Side-chain replacements in an antibody Fv against an Emiliania huxleyi K Homology protein

The target was a K Homology domain-containing protein from Emiliania huxleyi, possibly a single domain of it.

Target sequence: PRVLKLLFPHNSCGVVMGRGGEFIRQLITATGASVRISQPSEMIVATQERVVTISGNVAAVDAAQDAIFQRM

Starting Fv, with heavy (HC) and light (LC) chains each numbered sequentially: VH: QVQLVQSGAEMKKPGSSVKVSCKASGGTYRNYRTDWVRQAPGQGLEWMGGIVPNYGLIKYAEKFQGRLTITADRATNTAYMELSSLRFEDTAIYYCARLDFSLRTPRFNFYWGQGTLVTVSS VL: DIVMTQSPLSLPVTPGEPASISCRSNQSLDEDNDGIILNWYLQRPGQSPQVLIYFISRRAPGVPDRFSGSGSGTDFTLKISRVEAEDVGVYYCMQEDIMIATFGPGTKVDIK

A model of the two together, with the target as the first chain:
Amino acid sequence: PRVLKLLFPHNSCGVVMGRGGEFIRQLITATGASVRISQPSEMIVATQERVVTISGNVAAVDAAQDAIFQRM
Amino acid sequence: QVQLVQSGAEMKKPGSSVKVSCKASGGTYRNYRTDWVRQAPGQGLEWMGGIVPNYGLIKYAEKFQGRLTITADRATNTAYMELSSLRFEDTAIYYCARLDFSLRTPRFNFYWGQGTLVTVSS
Amino acid sequence: DIVMTQSPLSLPVTPGEPASISCRSNQSLDEDNDGIILNWYLQRPGQSPQVLIYFISRRAPGVPDRFSGSGSGTDFTLKISRVEAEDVGVYYCMQEDIMIATFGPGTKVDIK
Repeated sequence: PRVLKLLFPHNSCGVVMGRGGEFIRQLITATGASVRISQPSEMIVATQERVVTISGNVAAVDAAQDAIFQRM
Repeated sequence: QVQLVQSGAEMKKPGSSVKVSCKASGGTYRNYRTDWVRQAPGQGLEWMGGIVPNYGLIKYAEKFQGRLTITADRATNTAYMELSSLRFEDTAIYYCARLDFSLRTPRFNFYWGQGTLVTVSS
Repeated sequence: DIVMTQSPLSLPVTPGEPASISCRSNQSLDEDNDGIILNWYLQRPGQSPQVLIYFISRRAPGVPDRFSGSGSGTDFTLKISRVEAEDVGVYYCMQEDIMIATFGPGTKVDIK
């Protein structure tokens, strides 16, 4: 099992969510990885970043990470 | 268009095992997930487990852990389930369900096999 | 353990009228609602199931727009704006928790 934590600017978290959360759901369904975005209330105020946490087996985490970056 | 064709009906005795196949044909994606879902006579749908071959990911419902094995042969585009220590209550239609996907685009294609009746009786 | 319930379990309908089916989970899998995977399936008599709605509200290819899904948290709804005779069958909701799926008990939709 692997856990990957990424910091994204609050205003860029839409990339991970997709319209209506469709992309994040696509990632979870397709890869079996857990993909979660911290709530806006948990934002790191100093940098205005939110945490994207990806966990699962190594291949699933790698695939989810790659898909997120390709979307950027 | 993908078609899923499952192996034929099986008559089994309690304590034995059954292996059901699910072959996909017709223009399939490289990335896919296959789930197994069964339906006892007059009952609802029950998820058993699933596999994502390219990621080496296999998951089982807790009640089937230890008796169910799901595998896939990517060369023949065939998924398998094998259920051991069969009981009378395992009599059901067993379906494979397949999700073809791409991580680059938000496209999902869903397919279901025709079902395989497994009857467990003495 | 995730438990899914559906209401009603039996739904007699008149063609041309709207219909609504409720699906409820005993616990929320995602506080933000962003990761909730909730799908609806139809199984017509004698047929394999088919996907109607995935990701709460997204219609599967070929599904008529009279079908719509909505919901959040633990409560989800499938609506049929005008029931047609071909809509007879059993409707199941299903929620995934990181690939582990749980189906609801089903709602049997029949013509009155």

Nothing was measured, and all structures and binding effects below came from computational prediction.

HC L103H was tried, and predicted binding dropped sharply. In the starting design, which served as the first template, this CDR-H3 leucine packed against target Thr31, Ala63 and Ala67. The mutant had no reliable pose. These small helical residues offer a largely nonpolar surface, which probably suited leucine better than a polar imidazole ring.

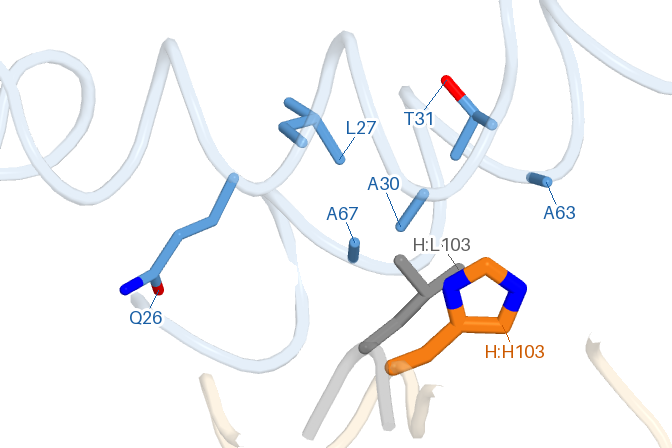
HC L103H near target Thr31, Ala63 and Ala67, with the old side chain in gray, the new one in orange and target residues in blue. Throughout, dashed lines are the polar contacts of just the one model drawn; the description keeps to bonds found in a majority of the models.

The predicted affinity conferred by HC L103A trailed that of the template by a wide margin. Again the complex could not be modelled with confidence. Alanine is nonpolar but presumably too short to reach target Thr31, Ala63 and Ala67. Taken with the histidine result, this suggested that the site needed both hydrophobicity and reach.

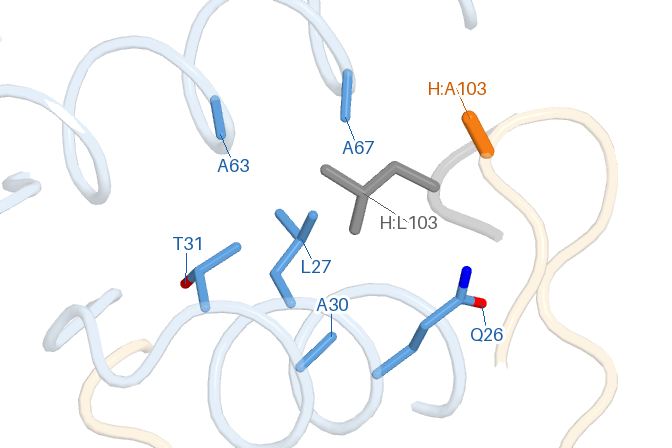
HC L103A, laid onto the template's pose, near target Thr31, Ala63 and Ala67.

The binder bearing LC G35N was predicted to hold the target better than the template. The CDR-L1 glycine had only grazed target Ile28, whereas asparagine lay in light contact with target Ile24, Arg25, Val35 and Arg36. LC Ile37 stopped packing on target Thr29. A side chain may have helped fill the space between the target's helix and strand, although such faint contacts did not fully explain the gain. This mutant became the template.

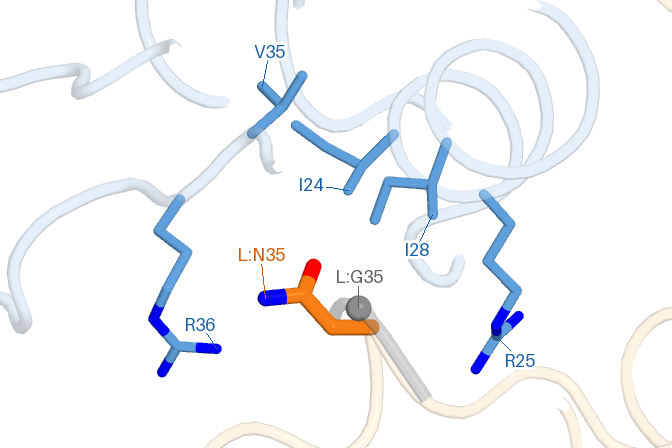
LC G35N with target Ile24, Arg25, Ile28, Val35 and Arg36.

Modelled affinity after LC I36W was greatly reduced. LC Ile36 had hydrogen-bonded to target Arg25 through its backbone, and the tryptophan mutant gave no dependable pose. Since that bond did not involve the isoleucine side chain, the bulky indole may have acted indirectly by distorting CDR-L1.

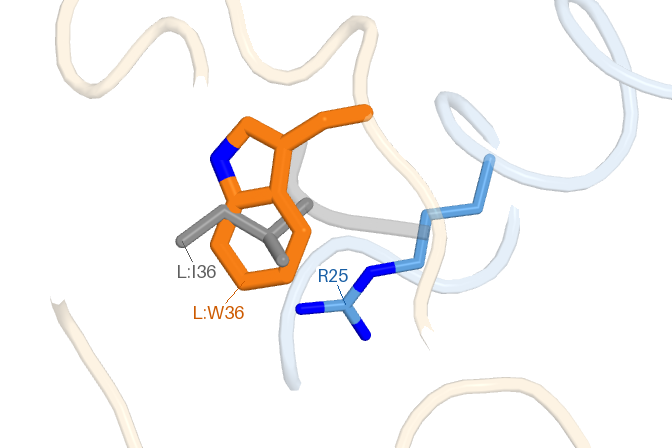
LC I36W, laid onto the template's pose, beside target Arg25.

HC V52I and LC D34P were tried together, and predicted binding rose. In CDR-H2, Val52 had only brushed target Ala30, while the longer isoleucine packed on target Thr31. In CDR-L1, Asp34 had rested on target Gly20 and Gly21 and made a backbone hydrogen bond to target Arg25. Proline instead packed on target Ile24 and Ile28, a nonpolar surface suited to its ring.

Elsewhere, hydrogen bonds appeared from HC Arg104 to target Gln70 and from LC Asn35 to target Ser34, and HC Pro106 packed on target Phe23. The backbone bonds from HC Ser102 and Thr105 to target Gln26 were lost, as was a salt bridge between LC Asp30 and target Arg36. Better nonpolar packing may have outweighed these losses, but neither replacement could be credited alone. Both were carried into the template.

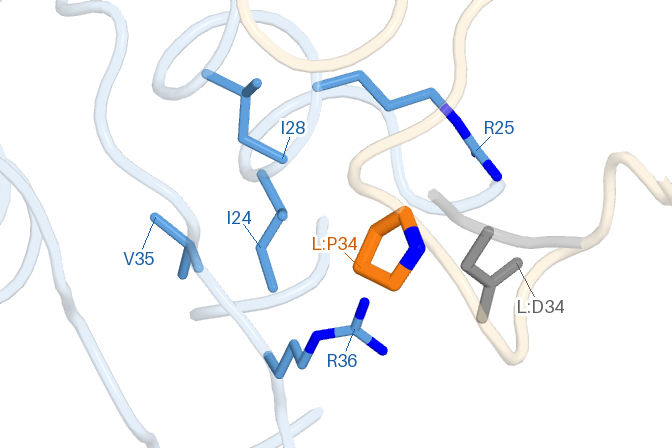
LC D34P with target Ile24, Arg25 and Ile28, the old binder laid onto the new pose.

The computed affinity conferred by HC Y55L fell below that of the template. The CDR-H2 tyrosine had packed on target Thr31, Ala59 and Ala63, with a backbone hydrogen bond to target Asn57. Leucine kept the packing partners but not the bond. HC Leu103 also lost contact with target Thr31, and HC Pro106 with target Phe23. The broad aromatic ring may have seated this loop in a way that leucine could not.

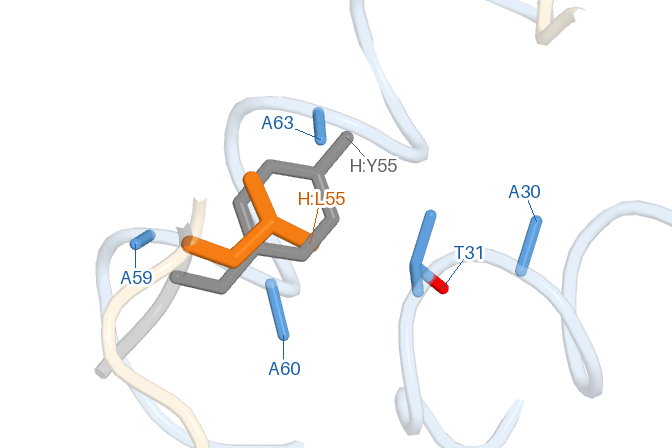
HC Y55L with target Thr31, Ala59 and Ala63.

The binder bearing LC D32Y was expected to bind about as well as the template. The CDR-L1 aspartate had packed against and hydrogen-bonded to target Gln39. Tyrosine spread across target Met17, Gln39 and Pro40 and made a backbone-to-backbone bond with target Ile37. LC Asn33 gained packing on target Arg36, but HC Arg104 lost its bond to target Gln70. The gains and losses apparently balanced, and aspartate was kept.

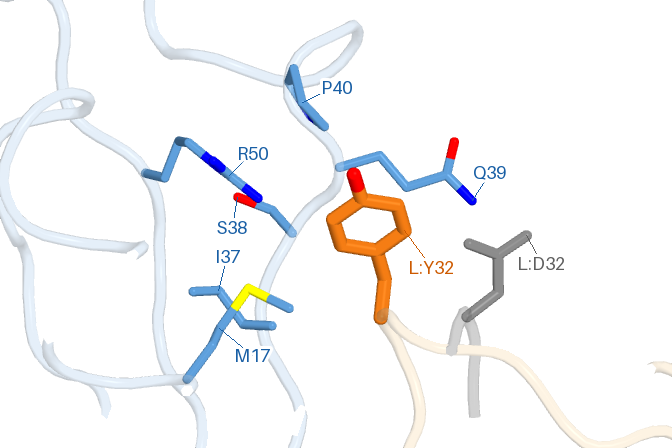
LC D32Y with target Met17, Ile37, Gln39 and Pro40.

Predicted affinity after LC D30N was essentially unchanged. By this stage the CDR-L1 aspartate made only a glancing contact with target Arg25, and asparagine had no persistent contact at all. With the earlier salt bridge to target Arg36 already gone, the charge seemed to contribute little. The replacement was not adopted.

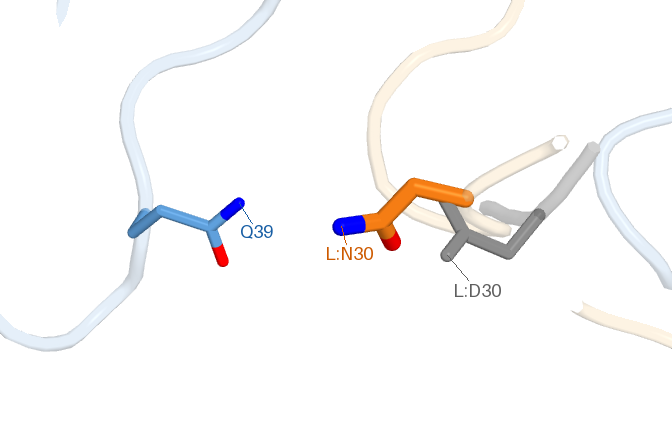
LC D30N, shown with target Gln39.

HC L57Y was tried, and modelled binding declined. The CDR-H2 leucine had packed on target Gly32. Tyrosine covered target Thr31, Gly32, Gly56, Asn57 and Ala60 and hydrogen-bonded to the backbone of target Asn57. HC Tyr55 gained contact with target Ala60, while HC Pro106 left target Phe23. The wider contact did not account for the decline, though accommodating a large ring against these target loops may have carried a cost.

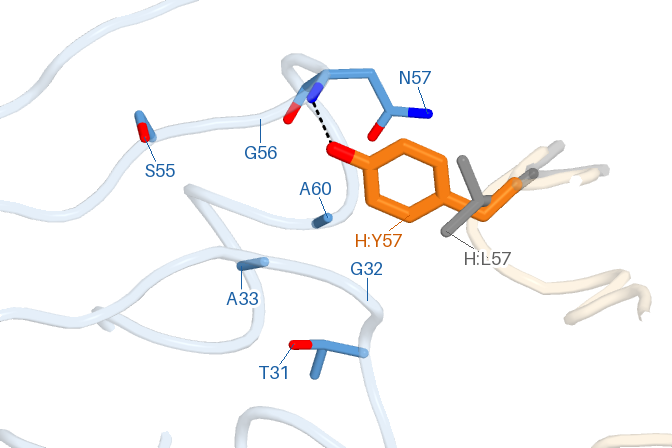
HC L57Y with target Thr31, Gly32, Gly56, Asn57 and Ala60.

The predicted affinity conferred by LC I37Y was lower than the template's. The CDR-L1 isoleucine had packed on target Arg25. Tyrosine instead packed against and hydrogen-bonded to target Thr29, and LC Asn33 gained packing on target Arg36. An arginine side chain has a nonpolar stretch that can support an aliphatic partner, and that contact may have been worth more than the new bond.

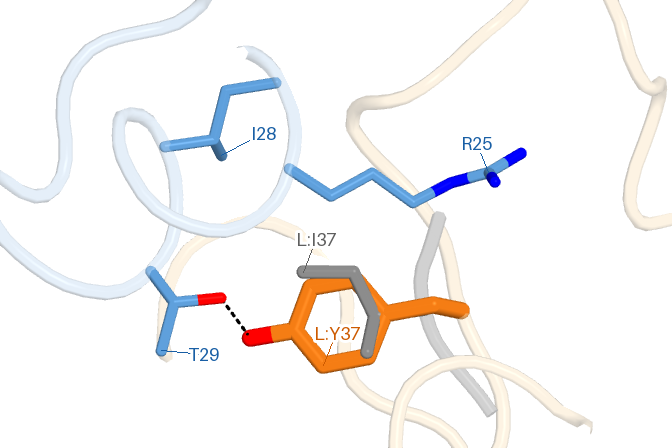
LC I37Y with target Arg25, Ile28 and Thr29.

The binder bearing HC R33F was predicted to bind far less well than the template. The CDR-H1 arginine had hydrogen-bonded to the backbone of target Thr29, and the mutant could not be placed reliably. Carbonyls near the end of a helix are good acceptors for a guanidinium group. Phenylalanine has no side-chain donor, so it probably removed an important anchor.

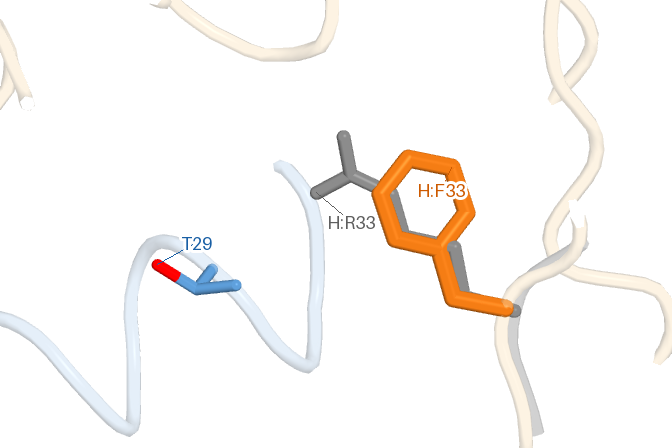
HC R33F beside target Thr29.

Computed affinity after HC I52E was severely reduced. Isoleucine had packed on target Thr31, whereas the glutamate mutant yielded no trustworthy pose. A carboxylate here would probably be partly buried near the carbonyls at the end of the target helix, an unfavorable setting for negative charge.

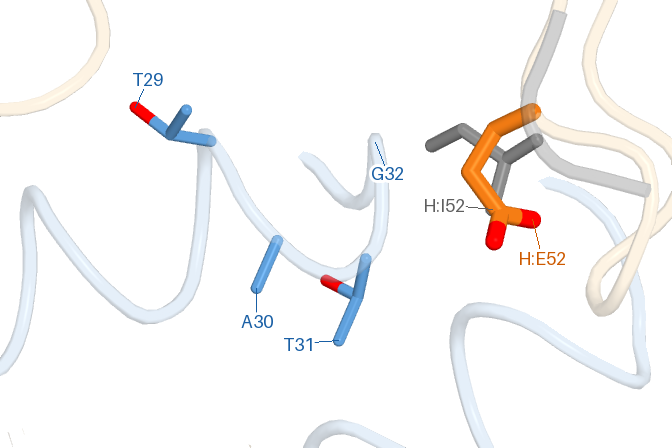
HC I52E with target Thr29, Ala30, Thr31 and Gly32.

HC L57T was tried, and predicted binding increased. In place of leucine's packing on target Gly32, threonine hydrogen-bonded to the backbone of target Thr31. HC Gly56 gained a backbone bond to target Asn57, HC Tyr55 packed on target Ala60, and LC Ile98 packed on target Ile28. Contacts were lost between HC Leu103 and target Thr31, HC Pro106 and target Phe23, and LC Asn35 and target Ser34. Unlike the tyrosine tried here earlier, threonine offered a hydroxyl on a short side chain, which may have let CDR-H2 settle against the target backbone. This mutant became the template.

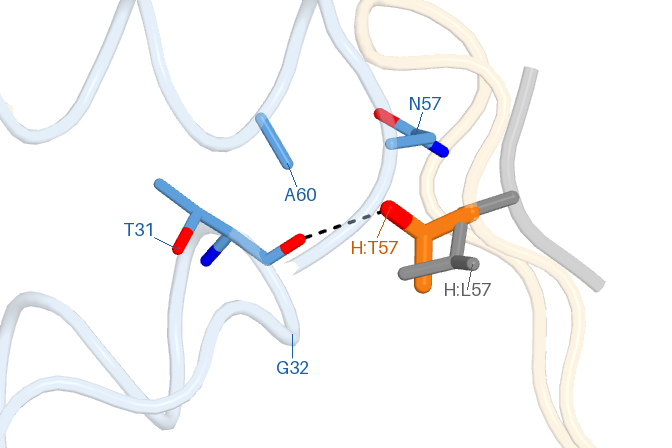
HC L57T with target Thr31, Gly32, Asn57 and Ala60.

The modelled affinity conferred by HC T57I fell short of the template's. Isoleucine packed on target Asn57 and Ala60 but could not make threonine's bond to the backbone of target Thr31, and the bond from HC Gly56 to target Asn57 also disappeared. New packing by HC Leu103 on target Thr31, and by LC Ile98 and Met99 on target Gly32, did not compensate. Because both residues are beta-branched, the comparison suggested that threonine's advantage lay in its hydroxyl and smaller size.

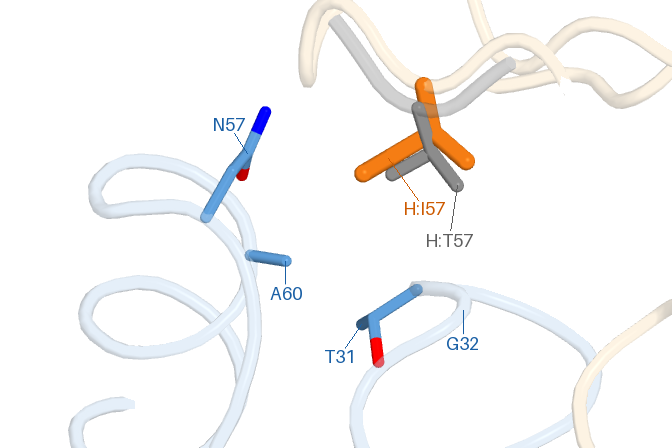
HC T57I with target Thr31, Gly32, Asn57 and Ala60.

The binder bearing HC P106L was predicted to hold the target about as well as the template. The CDR-H3 proline had packed on target Gln26. Leucine kept that contact and reached target Phe23, while HC Leu103 gained packing on target Ala30. The added contact brought no clear benefit, perhaps because the loop lost some rigidity. Proline was retained.

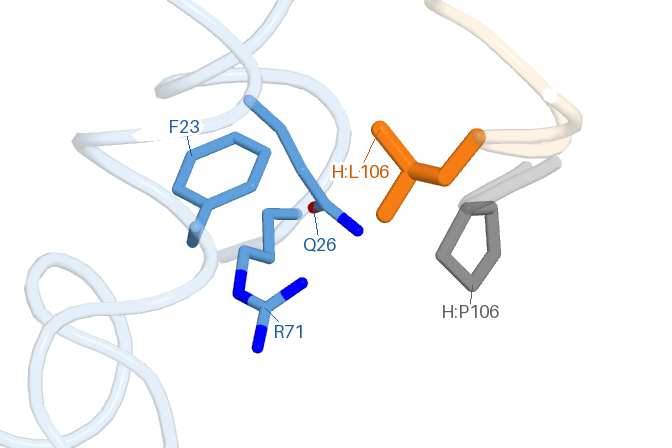
HC P106L with target Phe23 and Gln26.

Expected affinity after LC R58K was about the same. Both side chains packed against target Glu22 from CDR-L2 and formed a salt bridge with it. Lysine also avoided arginine's close approach to the like-charged target Arg19, with no evident gain. Either positive residue appeared adequate, and arginine stayed.

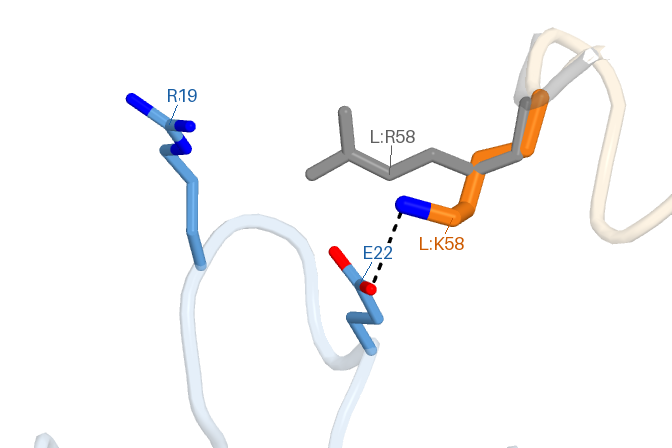
LC R58K with target Arg19 and Glu22.

The best design overall combined HC V52I and L57T with LC D34P and G35N. Its predicted binding was far stronger than that of the starting Fv, and its interface was modelled with confidence.

Final sequence: VH: QVQLVQSGAEMKKPGSSVKVSCKASGGTYRNYRTDWVRQAPGQGLEWMGGIIPNYGTIKYAEKFQGRLTITADRATNTAYMELSSLRFEDTAIYYCARLDFSLRTPRFNFYWGQGTLVTVSS VL: DIVMTQSPLSLPVTPGEPASISCRSNQSLDEDNPNIILNWYLQRPGQSPQVLIYFISRRAPGVPDRFSGSGSGTDFTLKISRVEAEDVGVYYCMQEDIMIATFGPGTKVDIK

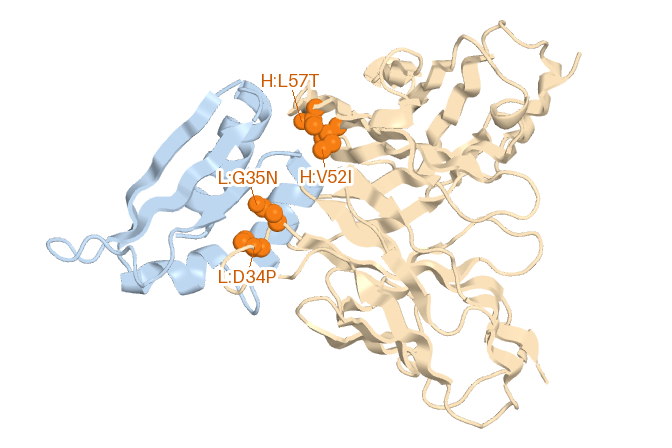
The final complex, with the target in pale blue, the binder in pale orange and side chains that differ from the start as orange spheres.

The predictions favored a heavy chain fitted closely around the helix end at target Thr29 to Thr31 and the neighboring alanine-rich surface. This called for leucine at HC 103 against target Ala63 and Ala67, a nonpolar residue such as isoleucine at HC 52 against target Thr31, and tyrosine at HC 55 over target Thr31, Ala59, Ala60 and Ala63. The target backbone was best served by hydrogen-bond donors, with arginine at HC 33 for target Thr29 and a compact threonine at HC 57 for target Thr31.

On the light chain, the predictions favored asparagine over glycine at LC 35, near target Ile28, and isoleucine at LC 37 against target Arg25. Proline at LC 34 fitted against target Ile24, although it was tested only alongside HC V52I. Either arginine or lysine at LC 58 could pair with target Glu22, and LC 30, LC 32 and HC 106 tolerated the replacements tried.

The changes most strongly disfavored were histidine or alanine at HC 103, negative charge at HC 52, phenylalanine at HC 33 and tryptophan at LC 36. Tyrosine at HC 57 or LC 37, isoleucine in place of HC Thr57 and leucine at HC 55 also weakened predicted binding. Added contact alone did not reliably help, and the predictions generally favored modest side chains matched to the local chemistry over larger ones.